# Side-chain edits to a nanobody directed at a PepSY domain

A strand glutamate, approached by two binder loops at once, marked the site studied here. It belonged to a PepSY domain-containing protein from Candidatus Lokiarchaeota, and the binder was a nanobody. All structures and outcomes were a computational model's view of the interface, and none came from the laboratory.

Target: MNESLNSLFSRWNELNAQIAQDLGSFDFESIKKIRKEQKQIENSIYDEVLLKAPQDIKQILPEECGEMEMGYEMSKNKFYFVMEAPDQDEEGPMILDAITIDSSGNVELIKDFEPPE

Starting nanobody: DVQLVESGGGSVQAGGSLRLSCAASGKTYRINAMGWFRQAPGKEREGVAAGKRVFGDTYYADSVKGRFTVSLDNAENTVYLQMNSLKPEDTALYYCAARHPLGSVVLSESEYDYWGQGTQVTVSS

The predicted pose of the binder on its target:
């Protein structure tokens, strides 16, 4: 990895804002290009998650982040990977788990993650 | 599966306001985004506004920014569209749409799995 987590978070957030802007103008070709770069950043951050996660968390992590929803919380400088909790009843409420990484590389798992209102 | 029912359409004069509602029923607990699309006569259906559940992100077409507000009631699986400062060019059949998968961008109709029947909005000059 050639960049700090701080730099990756900031770039991800910049690209996320640009995607929202280009969606407003229906510039889907631009979005496709931006999303490609954003995906590379997501993978780089997730590689750090896999590298730095405590063993008990690492054992349950997917090998790839592809189906997760990502978010960045600037005030706490934390990046989020949100996924459906494993082995849940498809007929019941959706249960979400979140994996977080801060700029220092501290990885946490939040079970039964409550999305912000 | 999921069923979507729009309401709140109608006729108003330019400058007026309407509030659309869309109630989801069925396997609603698996919906991760809801949005509004519209189709004017002779035009392609276009995205208007959408909201994601997890981080609450909202997205708007440039033509409606500052005038329309989308909001998602996660507990009731209902999406609203508050439409202010309405213009004749806002006249269209408005569709509610819902998406199950997490992630991805949300103003393209190809990203949505479930669709309502539409509610008519007519803005007279």
């Amino acid at each position: 990895m050639n960049e700090s987590l701080n730099s990756l978070f900031s770039r991800w957030n910049e690209l996320n804002a640009q995607i929202a802007q280009d969606l407003g103008s229906f510039d889907f070709e631009s979005i496709k290009k931006i999303r490609k770069e954003q995906k590379q950043i997501e993978n780089s951050i997730y590689d750090e998650v896999l590298l730095k996660a405590p063993q008990d968390i690492k054992q349950i992590l997917p090998e790839e982040c592809g189906e997760m929803e990502m978010g960045y919380e600037m005030s706490k400088n934390k990046f989020y990977f949100v996924m459906e909790a494993p082995d849940q009843d498809e007929e019941g409420p959706m249960i979400l788990d979140a994996i977080t990484i801060d700029s220092s590389g501290n990885v946490e798992l939040i079970k039964d993650f409550e999305p912000p209102e | 599966d999921v069923q979507l029912v729009e309401s709140g359409g109608g006729s108003v004069q330019a400058g007026g306001s309407l509030r659309l509602s869309c109630a989801a029923s069925g396997k609603t607990y698996r919906i991760n985004a809801m949005g509004w699309f519209r189709q004017a006569p002779g035009k392609e259906r276009e995205g208007v506004a959408a909201g994601k559940r997890v981080f609450g992100d909202t997205y708007y077409a440039d033509s409606v920014k500052g005038r329309f507000t989308v909001s998602l009631d996660n507990a009731e699986n209902t999406v609203y569209l508050q439409m202010n400062s309405l213009k004749p060019e806002d006249t269209a059949l408005y569709y509610c749409a819902a998406r199950h998968p997490l992630g991805s961008v949300v103003l393209s109709e190809s990203e949505y799995d479930y669709w309502g029947q539409g509610t008519q909005v007519t803005v007279s000059s």

Residues were numbered sequentially along each chain. The nanobody's CDR1 met an acidic target loop, CDR2 covered the strands around target Glu69, and CDR3 reached from that glutamate to the helices bearing target Leu23 and Phe28. Each step edited the parent sequence, the best design to that point. Edited residues are always the binder's, and the residues they touch are the target's.

## 1. p.Val105Leu and p.Glu109Pro

In CDR3, Val105 rested on Leu23, while Glu109 had no stable partner. Predicted affinity increased after these edits, and both were carried forward. Leu105 reached Phe28 and Ile31, suggesting that its extra length suited this hydrophobic patch. Pro109 made no lasting contact, though it may have stiffened the loop. Elsewhere, binder Ser104 gained Ile19 and Arg35, while binder Lys52 lost its salt bridge to Glu69.

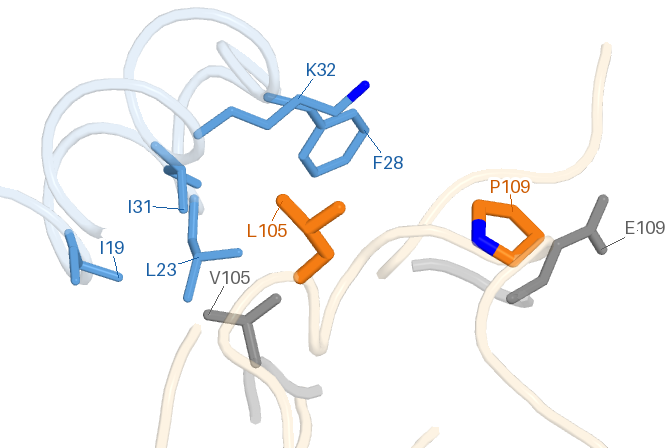
p.Val105Leu and p.Glu109Pro near target Leu23, Phe28 and Ile31, with old side chains gray, new ones orange and target residues blue. Dashes in these pictures mark polar contacts in a single prediction; only those that persist from model to model count as bonds in the text.

## 2. p.Val106Lys and p.Ser108Arg

Val106 lay against Leu23 and Ser108 against Phe28, both from CDR3. Modelled binding worsened sharply. The variant could not be placed reliably, perhaps because two long, charged side chains now faced nonpolar surface.

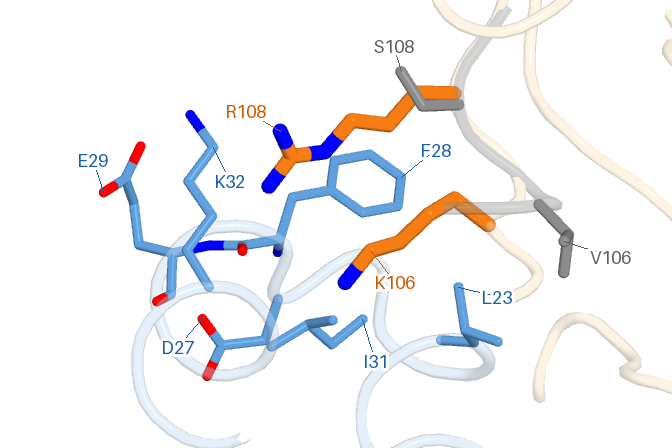
p.Val106Lys and p.Ser108Arg, overlaid on the earlier pose, near target Leu23 and Phe28.

## 3. p.Val54Asn and p.Leu107Trp

Val54 of CDR2 touched Glu69, Val82 and Leu96, and Leu107 of CDR3 touched Leu23 and Phe26. Of the two designs, the parent sequence was by far the better predicted binder. No dependable complex emerged. A polar amide against the strands, a bulky indole beside Leu23, or both could have been responsible.

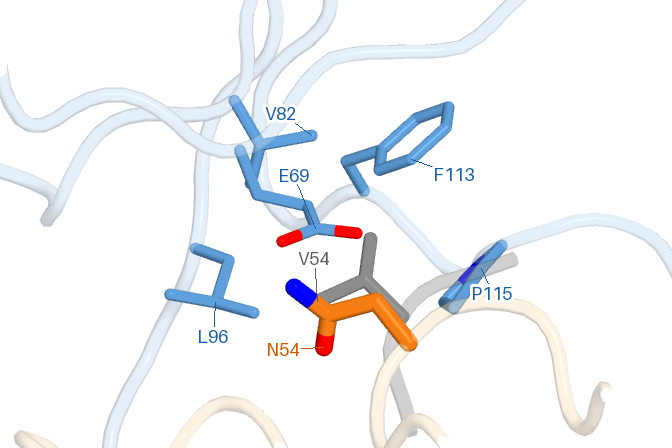
p.Val54Asn beside target Glu69, Val82 and Leu96.

## 4. p.Arg53Thr and p.Leu107Ile

Arg53 of CDR2 only grazed Met94, whereas Leu107 bridged Leu23 and Phe26. Computed affinity fell steeply. Thr53 brushed Pro115, Ile107 kept only Leu23, and binder Arg30 lost its salt bridge to Glu84. Leucine's shape may have mattered, although removing the arginine could also have unsettled neighbouring loops.

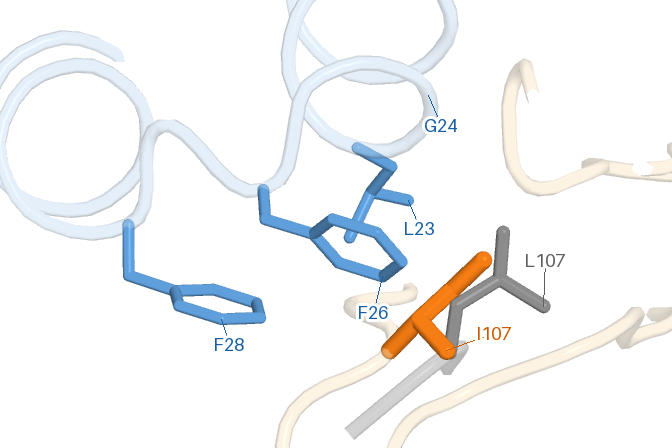
p.Leu107Ile near target Leu23 and Phe26.

## 5. p.Lys52Tyr and p.Leu105Ile

Lys52 of CDR2 was at this stage in marginal contact with Glu69, and Leu105 sat against Phe28 and Ile31. Binding was predicted to deteriorate greatly, and the variant's position was uncertain. Tyrosine removed a positive charge near the glutamate, while isoleucine's earlier branching may have fitted the helical patch poorly.

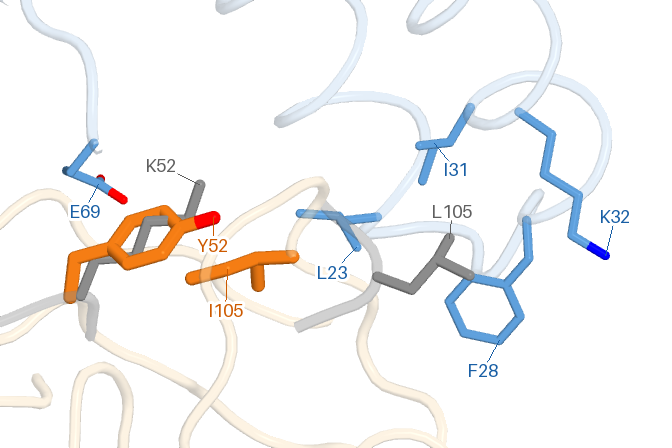
p.Lys52Tyr and p.Leu105Ile, overlaid on the earlier pose, near target Glu69, Phe28 and Ile31.

## 6. p.Tyr29Ser and p.Ser104Val

Tyr29 of CDR1 leaned on Glu90, and Ser104 of CDR3 on Ile19 and Arg35. The better predicted binder was the variant, which became the parent sequence. Ser29 hydrogen-bonded to the Glu90 backbone, and binder Lys52 regained its salt bridge. Val104 kept both partners, plausibly offering them more nonpolar surface. Either edit could have supplied the gain.

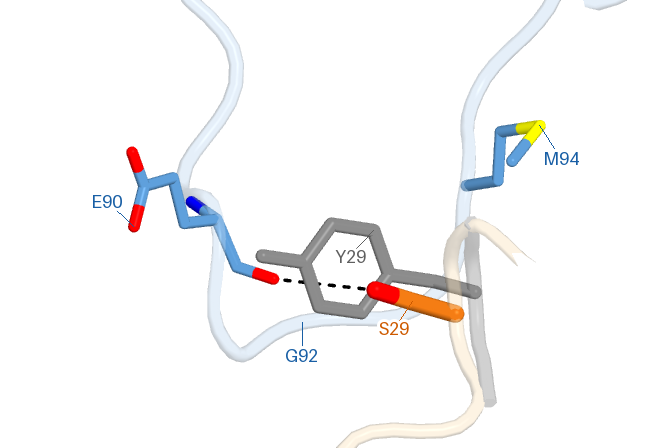
p.Tyr29Ser beside target Glu90, Gly92 and Met94.

## 7. p.Lys52His and p.Val104Gln

Lys52 was paired with Glu69, and Val104 contacted Ile19 and Arg35. Expected affinity dropped severely, with no trustworthy arrangement of the chains. Histidine, shorter and mostly neutral, probably could not sustain the salt bridge, and glutamine brought a polar group towards Ile19.

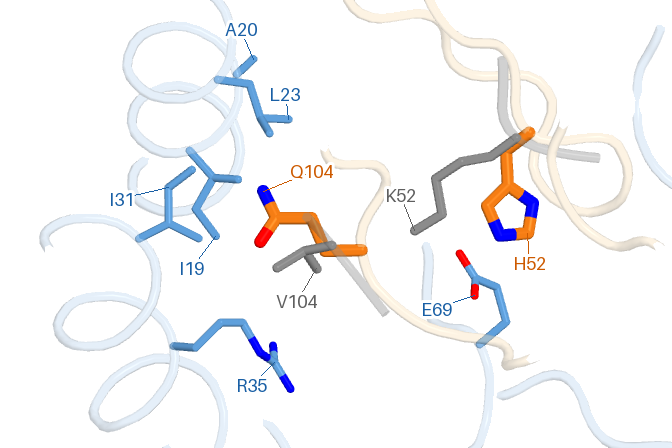
p.Lys52His and p.Val104Gln, overlaid on the earlier pose, near target Glu69, Ile19 and Arg35.

## 8. p.Phe55Pro and p.Leu102Lys

Phe55 of CDR2 nestled among Glu69, Met70, Gly71, Tyr80, Val82 and Phe113, while Leu102 of CDR3 touched Met68 and Glu69. Modelled binding became far weaker, and no convincing complex formed. Proline likely left the aromatic ring's space unfilled and constrained the backbone, but the lysine's share was not separable.

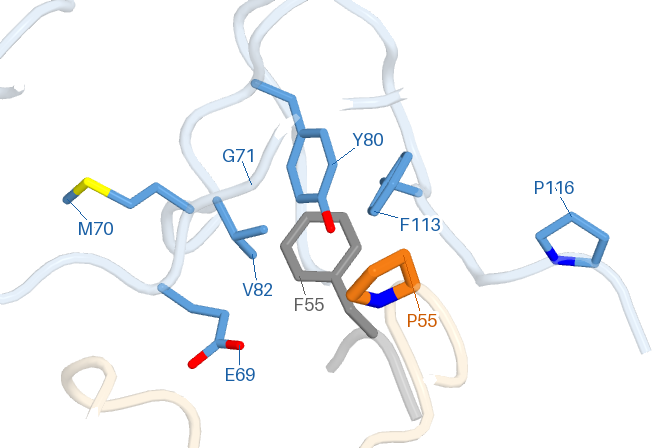
p.Phe55Pro among target Gly71, Tyr80, Val82 and Phe113.

## 9. p.Val104Ser and p.Val106Ile

Val104 lay on Ile19 and Arg35, and Val106 on Leu23. The prediction strongly favored the parent sequence. Ser104 scarcely reached Arg35, Ile106 retained Leu23, and the binder's framework Glu46 left Phe26. The result was consistent with valine being useful at 104, although the larger isoleucine may also have displaced the loop.

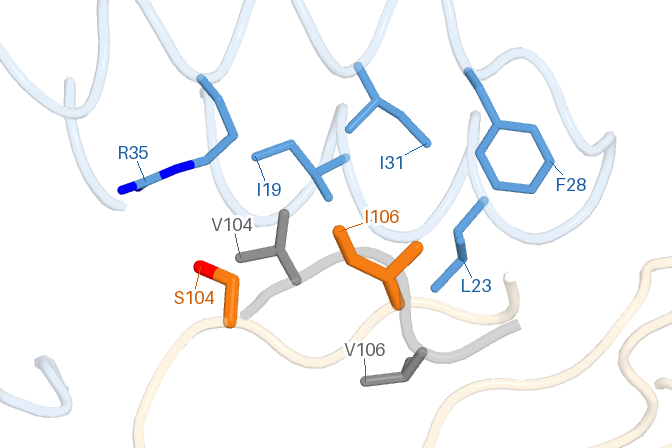
p.Val104Ser and p.Val106Ile near target Ile19, Leu23 and Arg35.

## 10. p.Ser29Lys and p.Ser108Leu

Ser29 hydrogen-bonded to the Glu90 backbone, and Ser108 touched Phe28. Computed affinity rose, and both edits entered the parent sequence. Lys29 hydrogen-bonded to Gln88 and the backbones of Asp89 and Glu91, and lay along Met94. Binder Arg30 took over a Glu90 salt bridge from binder Lys27, while Leu108 stayed on Phe28. A long cation plausibly suited the acidic loop, and leucine the aromatic ring.

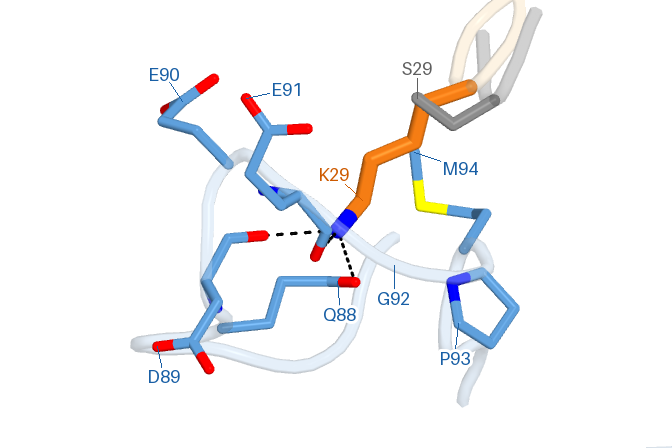
p.Ser29Lys beside target Gln88, Asp89, Glu91 and Met94.

## 11. p.Lys52Tyr and p.Leu102Ile

Lys52 held its salt bridge to Glu69, and Leu102 spanned Met68 and Glu69. Predicted binding worsened. Tyr52 hardly met the glutamate and Ile102 lost Met68, either of which could explain the decline. Since this variant kept a defined position, Tyr52 alone probably did not account for the larger loss in step 5.

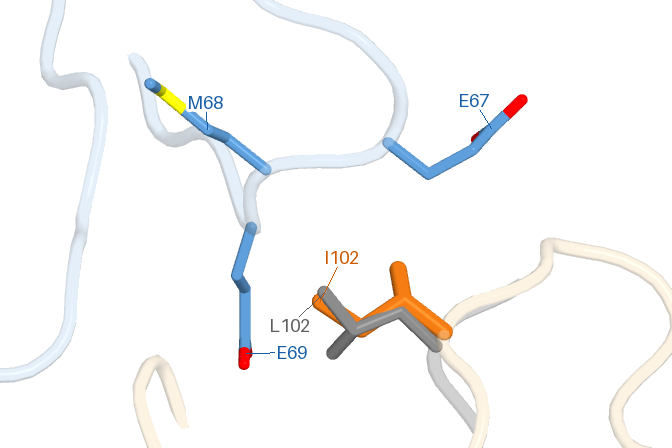
p.Leu102Ile beside target Met68 and Glu69.

## 12. p.Tyr59Arg and p.Val104Ile

Tyr59 of CDR2 covered Ala20 and Leu23, while Val104 by now touched only Arg35. The parent sequence was expected to bind much better, and the variant lacked a credible placement. Arginine probably matched the nonpolar helix face poorly, though isoleucine might also have crowded position 104.

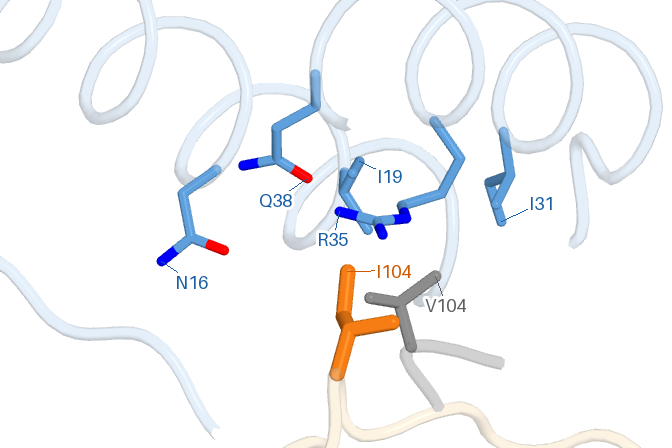
p.Val104Ile near target Ile19, Ile31 and Arg35.

## 13. p.Val54Phe and p.Leu105Phe

Val54 contacted Glu69, Val82 and Leu96, and Leu105 contacted Phe28 and Ile31. Modelled affinity decreased. Phe54 exchanged Val82 for Pro115, and Phe105 added Lys32 to the existing partners. The contacts did not clearly explain the decline, though either ring may have been too large.

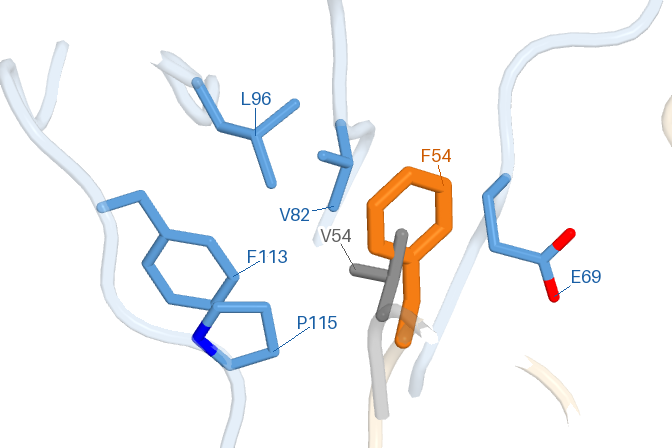
p.Val54Phe near target Val82, Leu96 and Pro115.

## 14. p.Val54Ile and p.Leu102Arg

Val54 again lay on Glu69, Val82 and Leu96, and Leu102 on Met68 and Glu69. Predicted binding held about level, so the parent sequence was retained. Ile54 preserved valine's contacts, while Arg102 kept only Glu69, without a salt bridge. This apparent tolerance of a cation at 102 pointed to proline as the likelier problem in step 8.

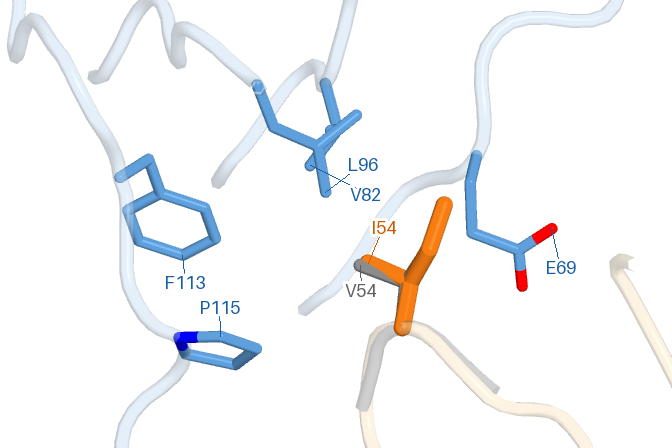
p.Val54Ile beside target Glu69, Val82 and Leu96.

## 15. p.Phe55Arg and p.Tyr59Lys

Phe55 occupied its site around Gly71, Tyr80 and Val82, now also reaching Pro115, and Tyr59 covered Ala20 and Leu23. The parent sequence was much the better predicted binder. The variant could not be positioned with confidence, plausibly because charges had replaced two rings on largely nonpolar surfaces.

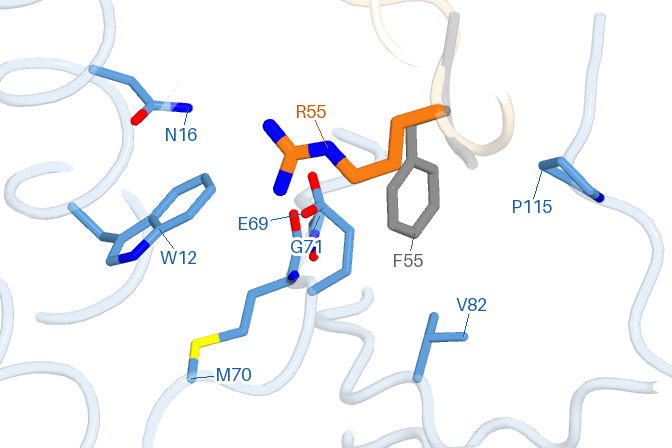
p.Phe55Arg, overlaid on the earlier pose, near target Glu69, Gly71 and Val82.

## The resulting design and the target's preferences

The best design came from step 10 and carried p.Tyr29Lys, p.Ser104Val, p.Val105Leu, p.Ser108Leu and p.Glu109Pro. Its interface was modelled with confidence, and it was predicted to bind far better than the starting nanobody.

Final nanobody: DVQLVESGGGSVQAGGSLRLSCAASGKTKRINAMGWFRQAPGKEREGVAAGKRVFGDTYYADSVKGRFTVSLDNAENTVYLQMNSLKPEDTALYYCAARHPLGVLVLLPSEYDYWGQGTQVTVSS

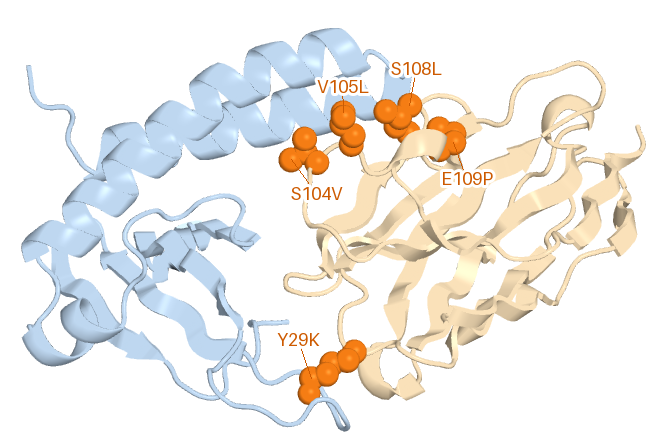
The final complex, with the target pale blue, the binder pale orange and side chains differing from the start as orange spheres.

Because edits came in pairs, preferences at single positions remained inferences. The predictions favored positive charge opposite the target's acidic groups: binder Lys29 at the Gln88–Glu91 loop, Arg30 at Glu84 and Glu90, and Lys52 at Glu69. They favored binder Phe55 on the strands, valine or isoleucine at 54, and Tyr59 on the helix. In CDR3, they favored valine at 104 and 106 and leucine at 105, 107 and 108, against target Arg35, Leu23, Phe28 and Ile31, while position 102 appeared more permissive. They argued against losing the charge at 52, replacing the rings at 55 and 59, and placing charged or oversized side chains on the hydrophobic patches.